Q: The target is a DUF924 domain-containing protein from Rickettsiales: MIINEMKHYSKILDFWFKDKIKLNWFVKDLELDQKITTEFLGIYKNQLMNIGRDLKKIEDVKELLSLIILFDQFPRNMFRGKKESFDTDKEALRISRYLISNEFDDEVINNDYLLFLYMPFMHSENLKDQEMSVGLFKNVNKQSYEFAIKNRDIIERFGRFPQRNKALGRKSTGEENRFLKEFTLF

The starting nanobody, numbered sequentially, is: QVQLVESGGGVVQTGDSLMLSCTVSGHTYILFLSGWFRQTPRKQREFVAAIKAIDDSLIYGNSVKGRFTVSRDNAKNMVYLRMNSLKPEDTAVYFCAVNDKNSKKPEEPSKYKYWGQGTQVTVSS

Co-folded model of the target and the binder:
């Protein structure tokens, strides 16, 4: 157990934070999607069985961060355009909230690590979580802070991310359709 | 700049209730830590109560637990302290304090970046 878990989280962090991979964090890249699927889908499915785990039993902050990336980021690559992209967002958020509640995020010096540690809040369709997101990203970097504000404004306006409606089988309102036309032009 | 202004202090009798208010201005986003402290001339600042925005938990000092209630109205940017069953020992200057970061040790004054000027509460025998 311990040896295998240590190996898996190091693999996730070593992969995601390589300089070459960082260049593609926020860009649609089908080769990256396939590589993440090949390398991590099995680990993801294994870890799904442990959703709701007692986070107090995980003492290493890097292990908790790797689980956030596994549940928040990797599904967006592995299941792009599908509802499964979002299936584990609640678990990633639970882990992020745990880290922040215990001040374990204060131990994280690397701003790239903080970016993904806080990201589940920016992905939440709950307005209170989005307001927390803005506060969290204020001290990470200017670009992510600006994205946090934009996402909070979307949730304040619509109560959800209209960009997800197709993948989730949700019918868009007229106002959401007008927003989506503006969104796709950019 | 974040500014905090306490109000609601005054002179009351033993057994009375009193509500303190704290108006927080100069910020438009959630403050993760909101709390109350009190000070007498000969003692260090004592923790009274706090709210943590991250999980809505409420924390109370041992001397006020069961008698005082802390609450927050995010829409009005207000923090409240309801004080019931007041005793002469509650006589102090009460300070509102907030921080834009969370803490698991909200009882420590060093965890609060912004402080009010304080409001006097005097409880007569």
């Amino acid at each position: 157990m311990i040896i295998n878990e240590m190996k898996h989280y190091s693999k996730i962090l070593d992969f995601w934070f390589k300089d070459k991979i960082k260049l593609n964090w926020f860009v649609k890249d089908l080769e990256l999607d396939q590589k993440i699927t090949t390398e991590f889908l099995g680990i993801y499915k294994n870890q799904l069985m442990n959703i709701g785990r007692d986070l107090k039993k995980i003492e290493d902050v890097k292990e908790l961060l790797s689980l956030i990336i596994l549940f928040d980021q990797f599904p967006r690559n592995m299941f792009r355009g599908k509802k499964e992209s979002f299936d584990t967002d609640k678990e990633a958020l639970r882990i992020s909230r745990y880290l922040i509640s215990n001040e374990f995020d204060d131990e994280v010096i690397n701003n790239d690590y903080l970016l993904f540690l806080y990201m589940p809040f920016m992905h939440s369709e709950n307005l209170k979580d989005q307001e927390m997101s803005v506060g969290l990203f204020k001290n990470v970097n200017k670009q992510s802070y600006e994205f946090a504000i934009k996402n909070r404004d979307i949730i304040e306006r619509f109560g959800r991310f209209p960009q997800r409606n197709k993948a989730l089988g949700r019918k868009s309102t007229g106002e959401e359709n007008r927003f989506l036309k503006e969104f796709t032009l950019f | 700049q974040v500014q905090l202004v306490e109000s609601g202090g005054g002179v009351v009798q033993t057994g009375d209730s009193l509500m303190l208010s704290c108006t927080v201005s100069g910020h438009t986003y959630i403050l993760f830590l909101s709390g109350w402290f009190r000070q007498t001339p000969r003692k260090q600042r004592e923790f009274v109560a706090a709210i943590k925005a991250i999980d809505d938990s409420l924390i109370y000092g041992n001397s006020v637990k069961g008698r005082f209630t802390v609450s927050r109205d995010n829409a009005k940017n207000m923090v409240y302290l309801r004080m019931n069953s007041l005793k002469p020992e509650d006589t102090a200057v009460y300070f509102c304090a907030v921080n834009d970061k969370n803490s698991k040790k909200p009882e420590e004054p060093s965890k609060y970046k912004y402080w009010g000027q304080g409001t006097q509460v005097t409880v007569s025998s």

A: Every structure and binding outcome here is predicted from modelled complexes, not measured.

Q: What happens with Ile30→Val in the binder's CDR1 and Ser103→Asp in CDR3?

A: The starting design has no reliable placement on the target, so neither residue has known contacts. The candidate comes out behind in the prediction and is dropped. Its placement is also uncertain, leaving the result unexplained.

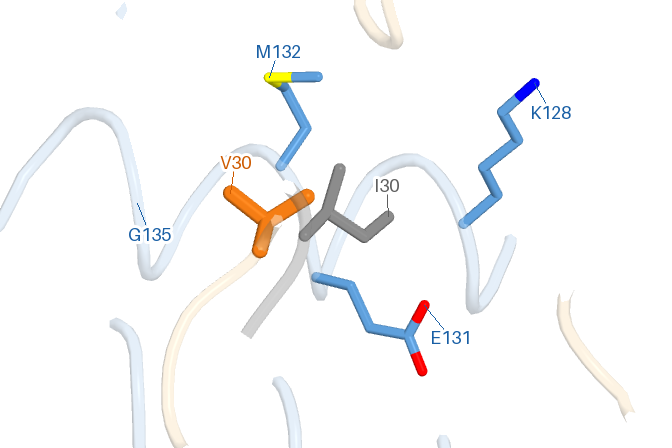
Ile30→Val near target Lys128, Glu131, Met132 and Gly135, with the old side chain gray, the new one orange and target residues blue. Here and below, any dashes link polar atoms that lie close in one sampled model; the text goes by what most predictions agree on, which may be fewer bonds.

Q: What about Asp56→Tyr in CDR2?

A: Asp56 likewise has no assignable partner. This candidate is inferior by the score, so the starting design remains the baseline. Again, there is no dependable complex to interpret.

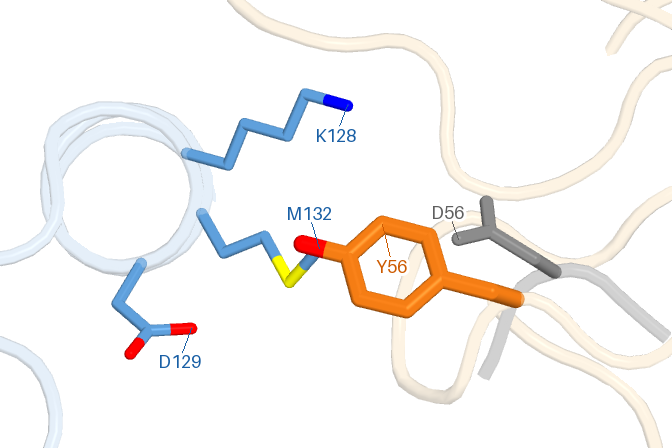
Asp56→Tyr near target Lys128, Asp129 and Met132.

Q: And Leu31→Pro in CDR1?

A: Leu31's contacts are unknown too. The mutation is expected to enhance affinity and joins the baseline. The binder now has a credible placement, though Pro31 makes no consistent contact with the target. Proline restricts the backbone, so it may help by shaping the loop.

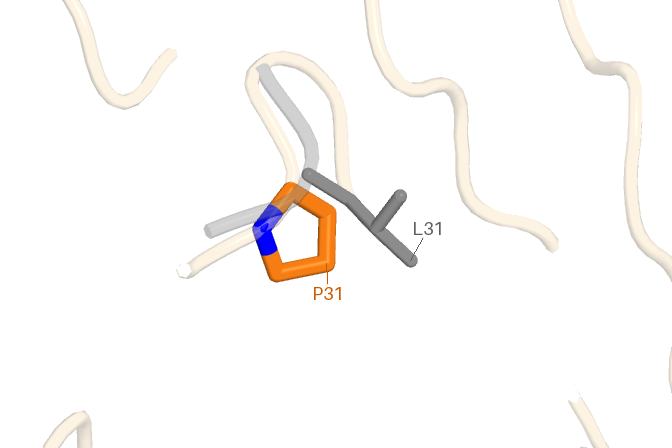
Leu31→Pro, with no target residue close enough to draw.

Q: How does Ile30→Pro fare next door?

A: Ile30 rests against target Glu131. The candidate comes out far ahead in the prediction and becomes the baseline. Pro30 keeps that contact, while a backbone hydrogen bond from binder Ala53 to target Lys128 disappears. The contacts don't explain the gain, but consecutive prolines may hold CDR1 in a suitable shape.

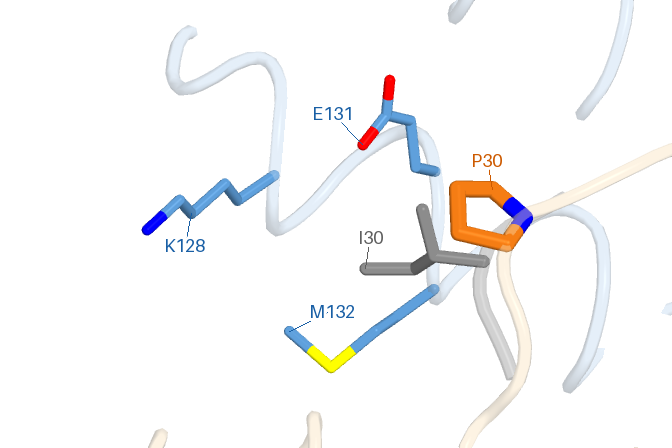
Ile30→Pro beside target Lys128, Glu131 and Met132.

Q: Suppose Phe32→Glu in CDR1 comes with Asp56→Val?

A: Phe32 lies against target Met132, Gly135 and Leu136, and Asp56 forms a salt bridge with target Lys128. The pair is far inferior by the score and is discarded. The binder loses its defined placement. Putting a charge on a nonpolar patch and removing a salt bridge could both hurt, but their effects aren't separable here.

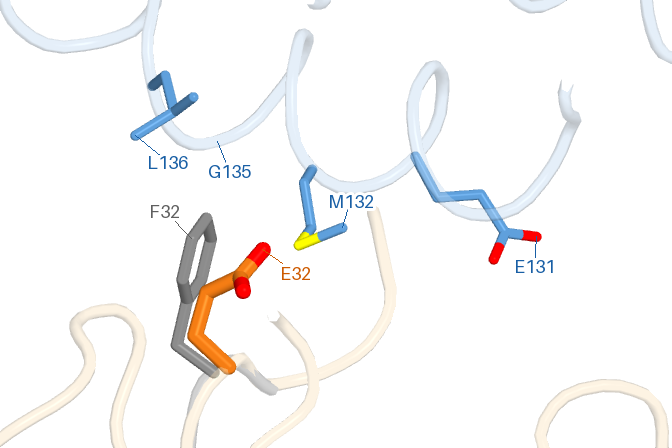
Phe32→Glu laid onto the earlier design's pose, with target Glu131, Met132, Gly135 and Leu136.

Q: What does Asp56→Pro do alone?

A: It replaces the salt-bridge partner of target Lys128. This is expected to reduce affinity sharply, and the baseline stands. No trustworthy complex emerges, perhaps because proline offers the lysine nothing in exchange and constrains CDR2 unfavorably.

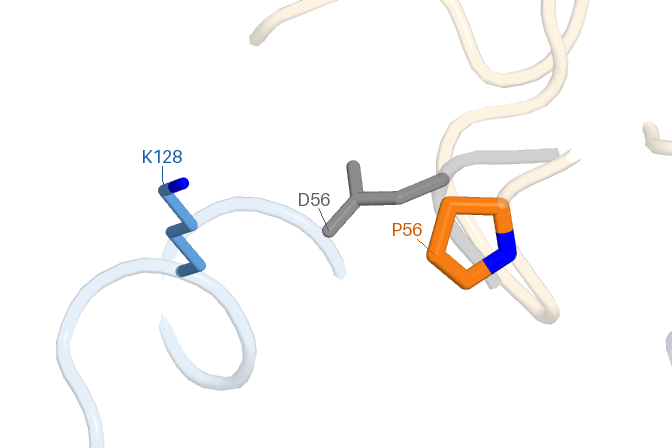
Asp56→Pro beside target Lys128.

Q: And Asp56→Tyr on the current baseline?

A: The same bridge to target Lys128 is at stake. This candidate comes out ahead in the prediction and is carried forward. Tyr56 lies along Lys128 and hydrogen-bonds to target Asp129. Binder Pro30 gains contact with target Met132, while binder Asp55 takes over from Ile54 against the target's Arg97 and hydrogen-bonds to its Ser101.

The ring probably suits lysine's long hydrocarbon stem, and the hydroxyl suits a carboxylate. Since this mutation sets the starting design back, its benefit seems to depend on the CDR1 prolines.

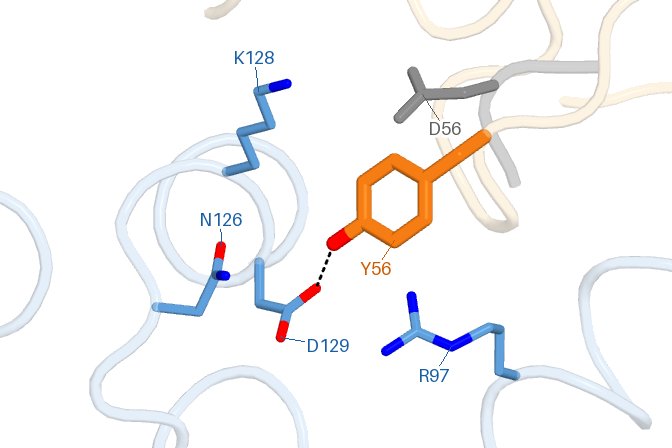
Asp56→Tyr among target Arg97, Asn126, Lys128 and Asp129.

Q: What comes of Ala53→Gly in CDR2?

A: Ala53 touches target Met132. The candidate is about level by the score, so alanine stays. Glycine only grazes Met132, suggesting that the methyl group's contact contributes little.

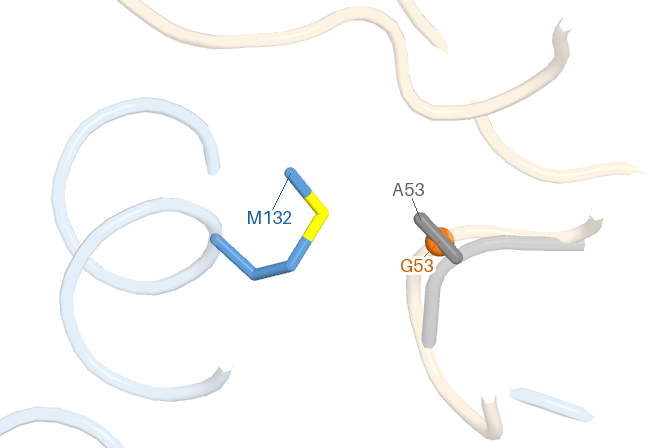
Ala53→Gly beside target Met132.

Q: How about Lys52→Arg in the same loop?

A: Lys52 just brushes target Ser101. The prediction hardly moves, and the baseline is retained. Arg52 hydrogen-bonds to the Ser101 backbone, but that bond may merely replace one with water.

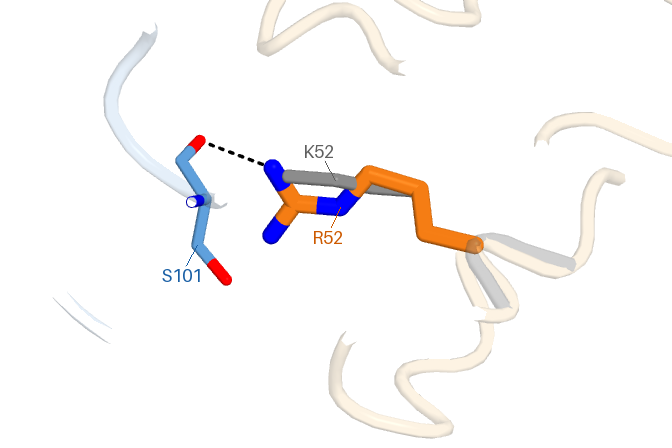
Lys52→Arg beside target Ser101.

Q: What if CDR3 takes both Asn102→His and Pro109→Glu?

A: Binder Asn102 hydrogen-bonds to the backbone of target Ile100, while Pro109 has no lasting target contact. The candidate is superior by the score, and both mutations enter the baseline. His102 sits against target Ser101 and hydrogen-bonds to its backbone, while binder Asp55 loses its bond to that serine. Glu109 finds no regular partner. Histidine's combination of ring contact and hydrogen bond is a plausible cause, but neither mutation is tested alone.

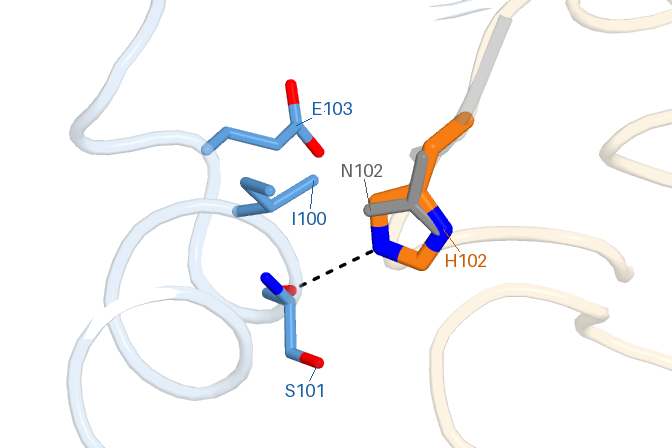
Asn102→His near target Ile100, Ser101 and Glu103.

Q: And His102→Trp in the binder?

A: His102 has both those interactions with target Ser101. Tryptophan comes out far behind in the prediction and is not kept. The binder no longer settles into a clear position, possibly because the larger ring cannot fit so close to the target's backbone.

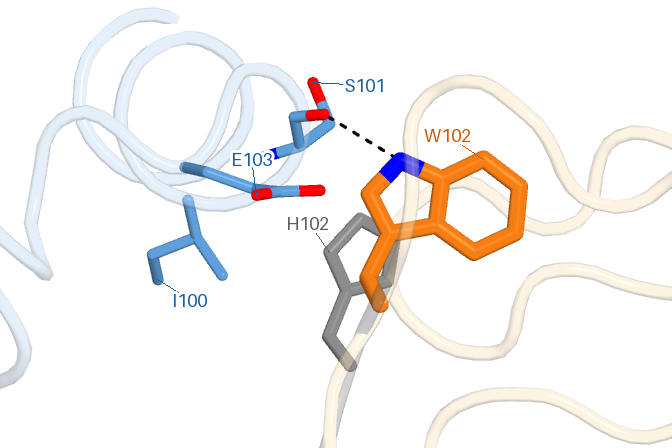
His102→Trp near target Ile100, Ser101 and Glu103.

Q: What follows from Pro30→Ile with Tyr56→Ala?

A: Pro30 touches target Glu131 and Met132, and Tyr56 engages target Lys128 and Asp129. Together the mutations are expected to reduce affinity greatly, so both are rejected. Ile30 reaches only Glu131, and Ala56 has no persistent contact. Binder Ala53 loses target Met132, and binder Ile54 gives up target Leu136 while gaining Arg97. Undoing two favorable choices apparently shifts CDR2 on the nonpolar patch, though each mutation's share is unknown.

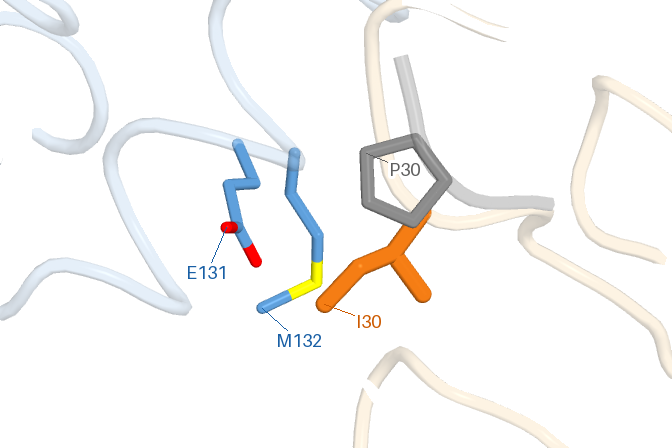
Pro30→Ile beside target Glu131 and Met132.

Q: Where does Phe32→Asn lead?

A: Phe32 covers target Met132, Gly135 and Leu136. The candidate is far inferior by the score, so phenylalanine remains. Asn32 retains only Met132. Binder Pro30 and Ala53 both lose that methionine, and binder Ile54 again trades target Leu136 for Arg97. New hydrogen bonds, from the binder's Thr28 backbone to target Arg152 and from its Tyr29 to target Lys138, don't compensate. A small polar group probably cannot replace a ring lying over the flat spot that glycine leaves on the helix.

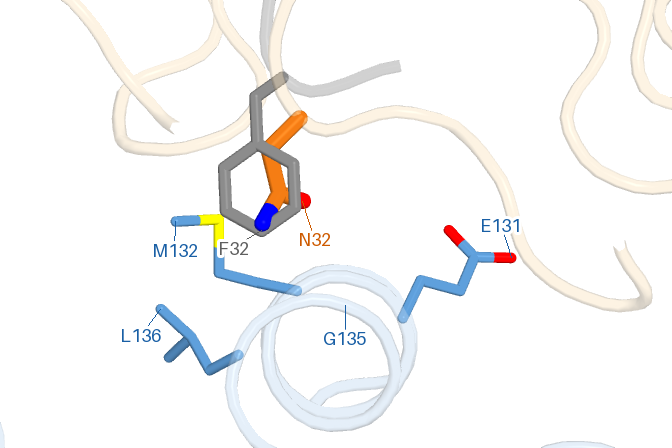
Phe32→Asn near target Glu131, Met132, Gly135 and Leu136.

Q: How does Ala53→Gly compare with the present baseline?

A: Ala53 still meets target Met132. Predicted affinity is essentially unchanged, and the mutation isn't adopted. Glycine again leaves only a glancing contact, so the methyl group appears dispensable.

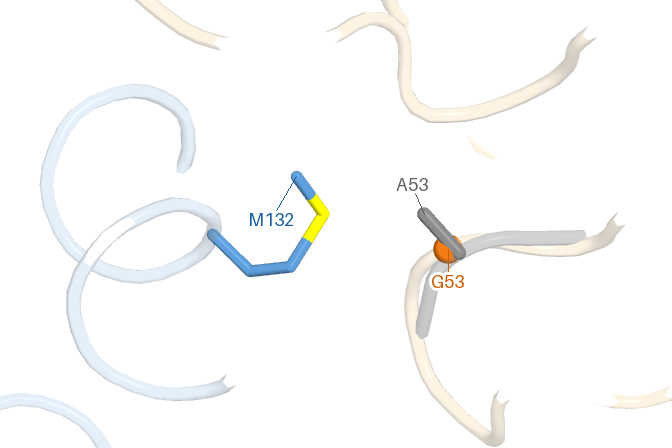
Ala53→Gly next to target Met132.

Q: And Ser57→Ala in CDR2?

A: Ser57 has no sustained contact with the target. The candidate roughly ties in the prediction, leaving the baseline in place. Ala57 has none either, which probably explains the indifference.

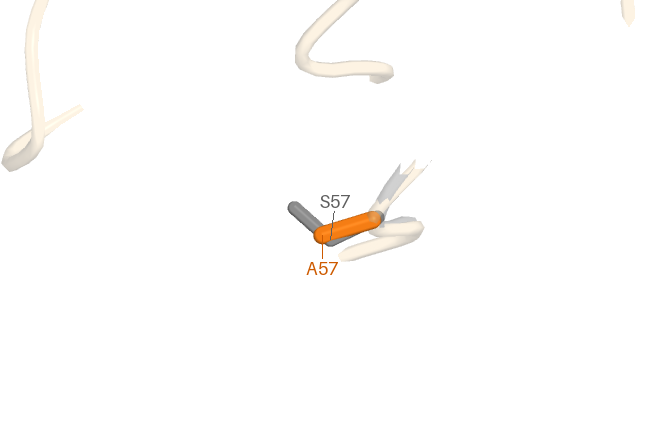
Ser57→Ala, with no target residue near enough to show.

Q: Which design is best overall?

A: It carries Ile30→Pro, Leu31→Pro, Asp56→Tyr, Asn102→His and Pro109→Glu. It comes out far ahead of the start in the prediction, with a confidently modelled interface. Its sequence is: QVQLVESGGGVVQTGDSLMLSCTVSGHTYPPFLSGWFRQTPRKQREFVAAIKAIDYSLIYGNSVKGRFTVSRDNAKNMVYLRMNSLKPEDTAVYFCAVNDKHSKKPEEESKYKYWGQGTQVTVSS

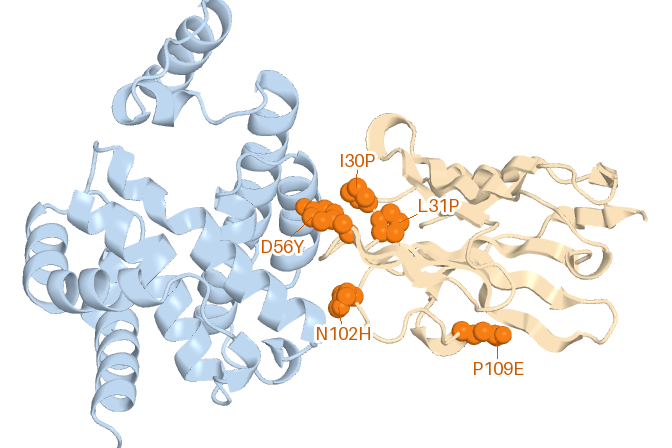
The whole final complex, with the target pale blue, the binder pale orange and side chains that differ from the start as orange spheres.

Q: What does this target want from a binder?

A: The predictions favor nonpolar cover for the target's helical patch around Met132, Gly135 and Leu136. Binder Phe32 supplies an aromatic ring there. Binder Ile54 touches target Ile100, Ser101, Phe121, Met132 and Leu136, and binder Tyr29 meets target Val134, Gly135 and Lys138, though neither position is varied.

Around that core, they favor prolines at binder positions 30 and 31 and, with those present, tyrosine at 56 for target Lys128 and Asp129. Histidine at binder position 102, introduced alongside Glu109, offers target Ser101 a compact, hydrogen-bonding ring. Further modelled contacts, untested by mutation, join binder Asp55 to target Arg97, framework Asn74 to target Glu131, and binder Lys104 to target Asn102 and Glu103.

Within the binder, the predictions are indifferent to the small changes at 52, 53 and 57. They argue against a small polar residue at 32, proline at 56, tryptophan at 102, and giving up Pro30 and Tyr56 together.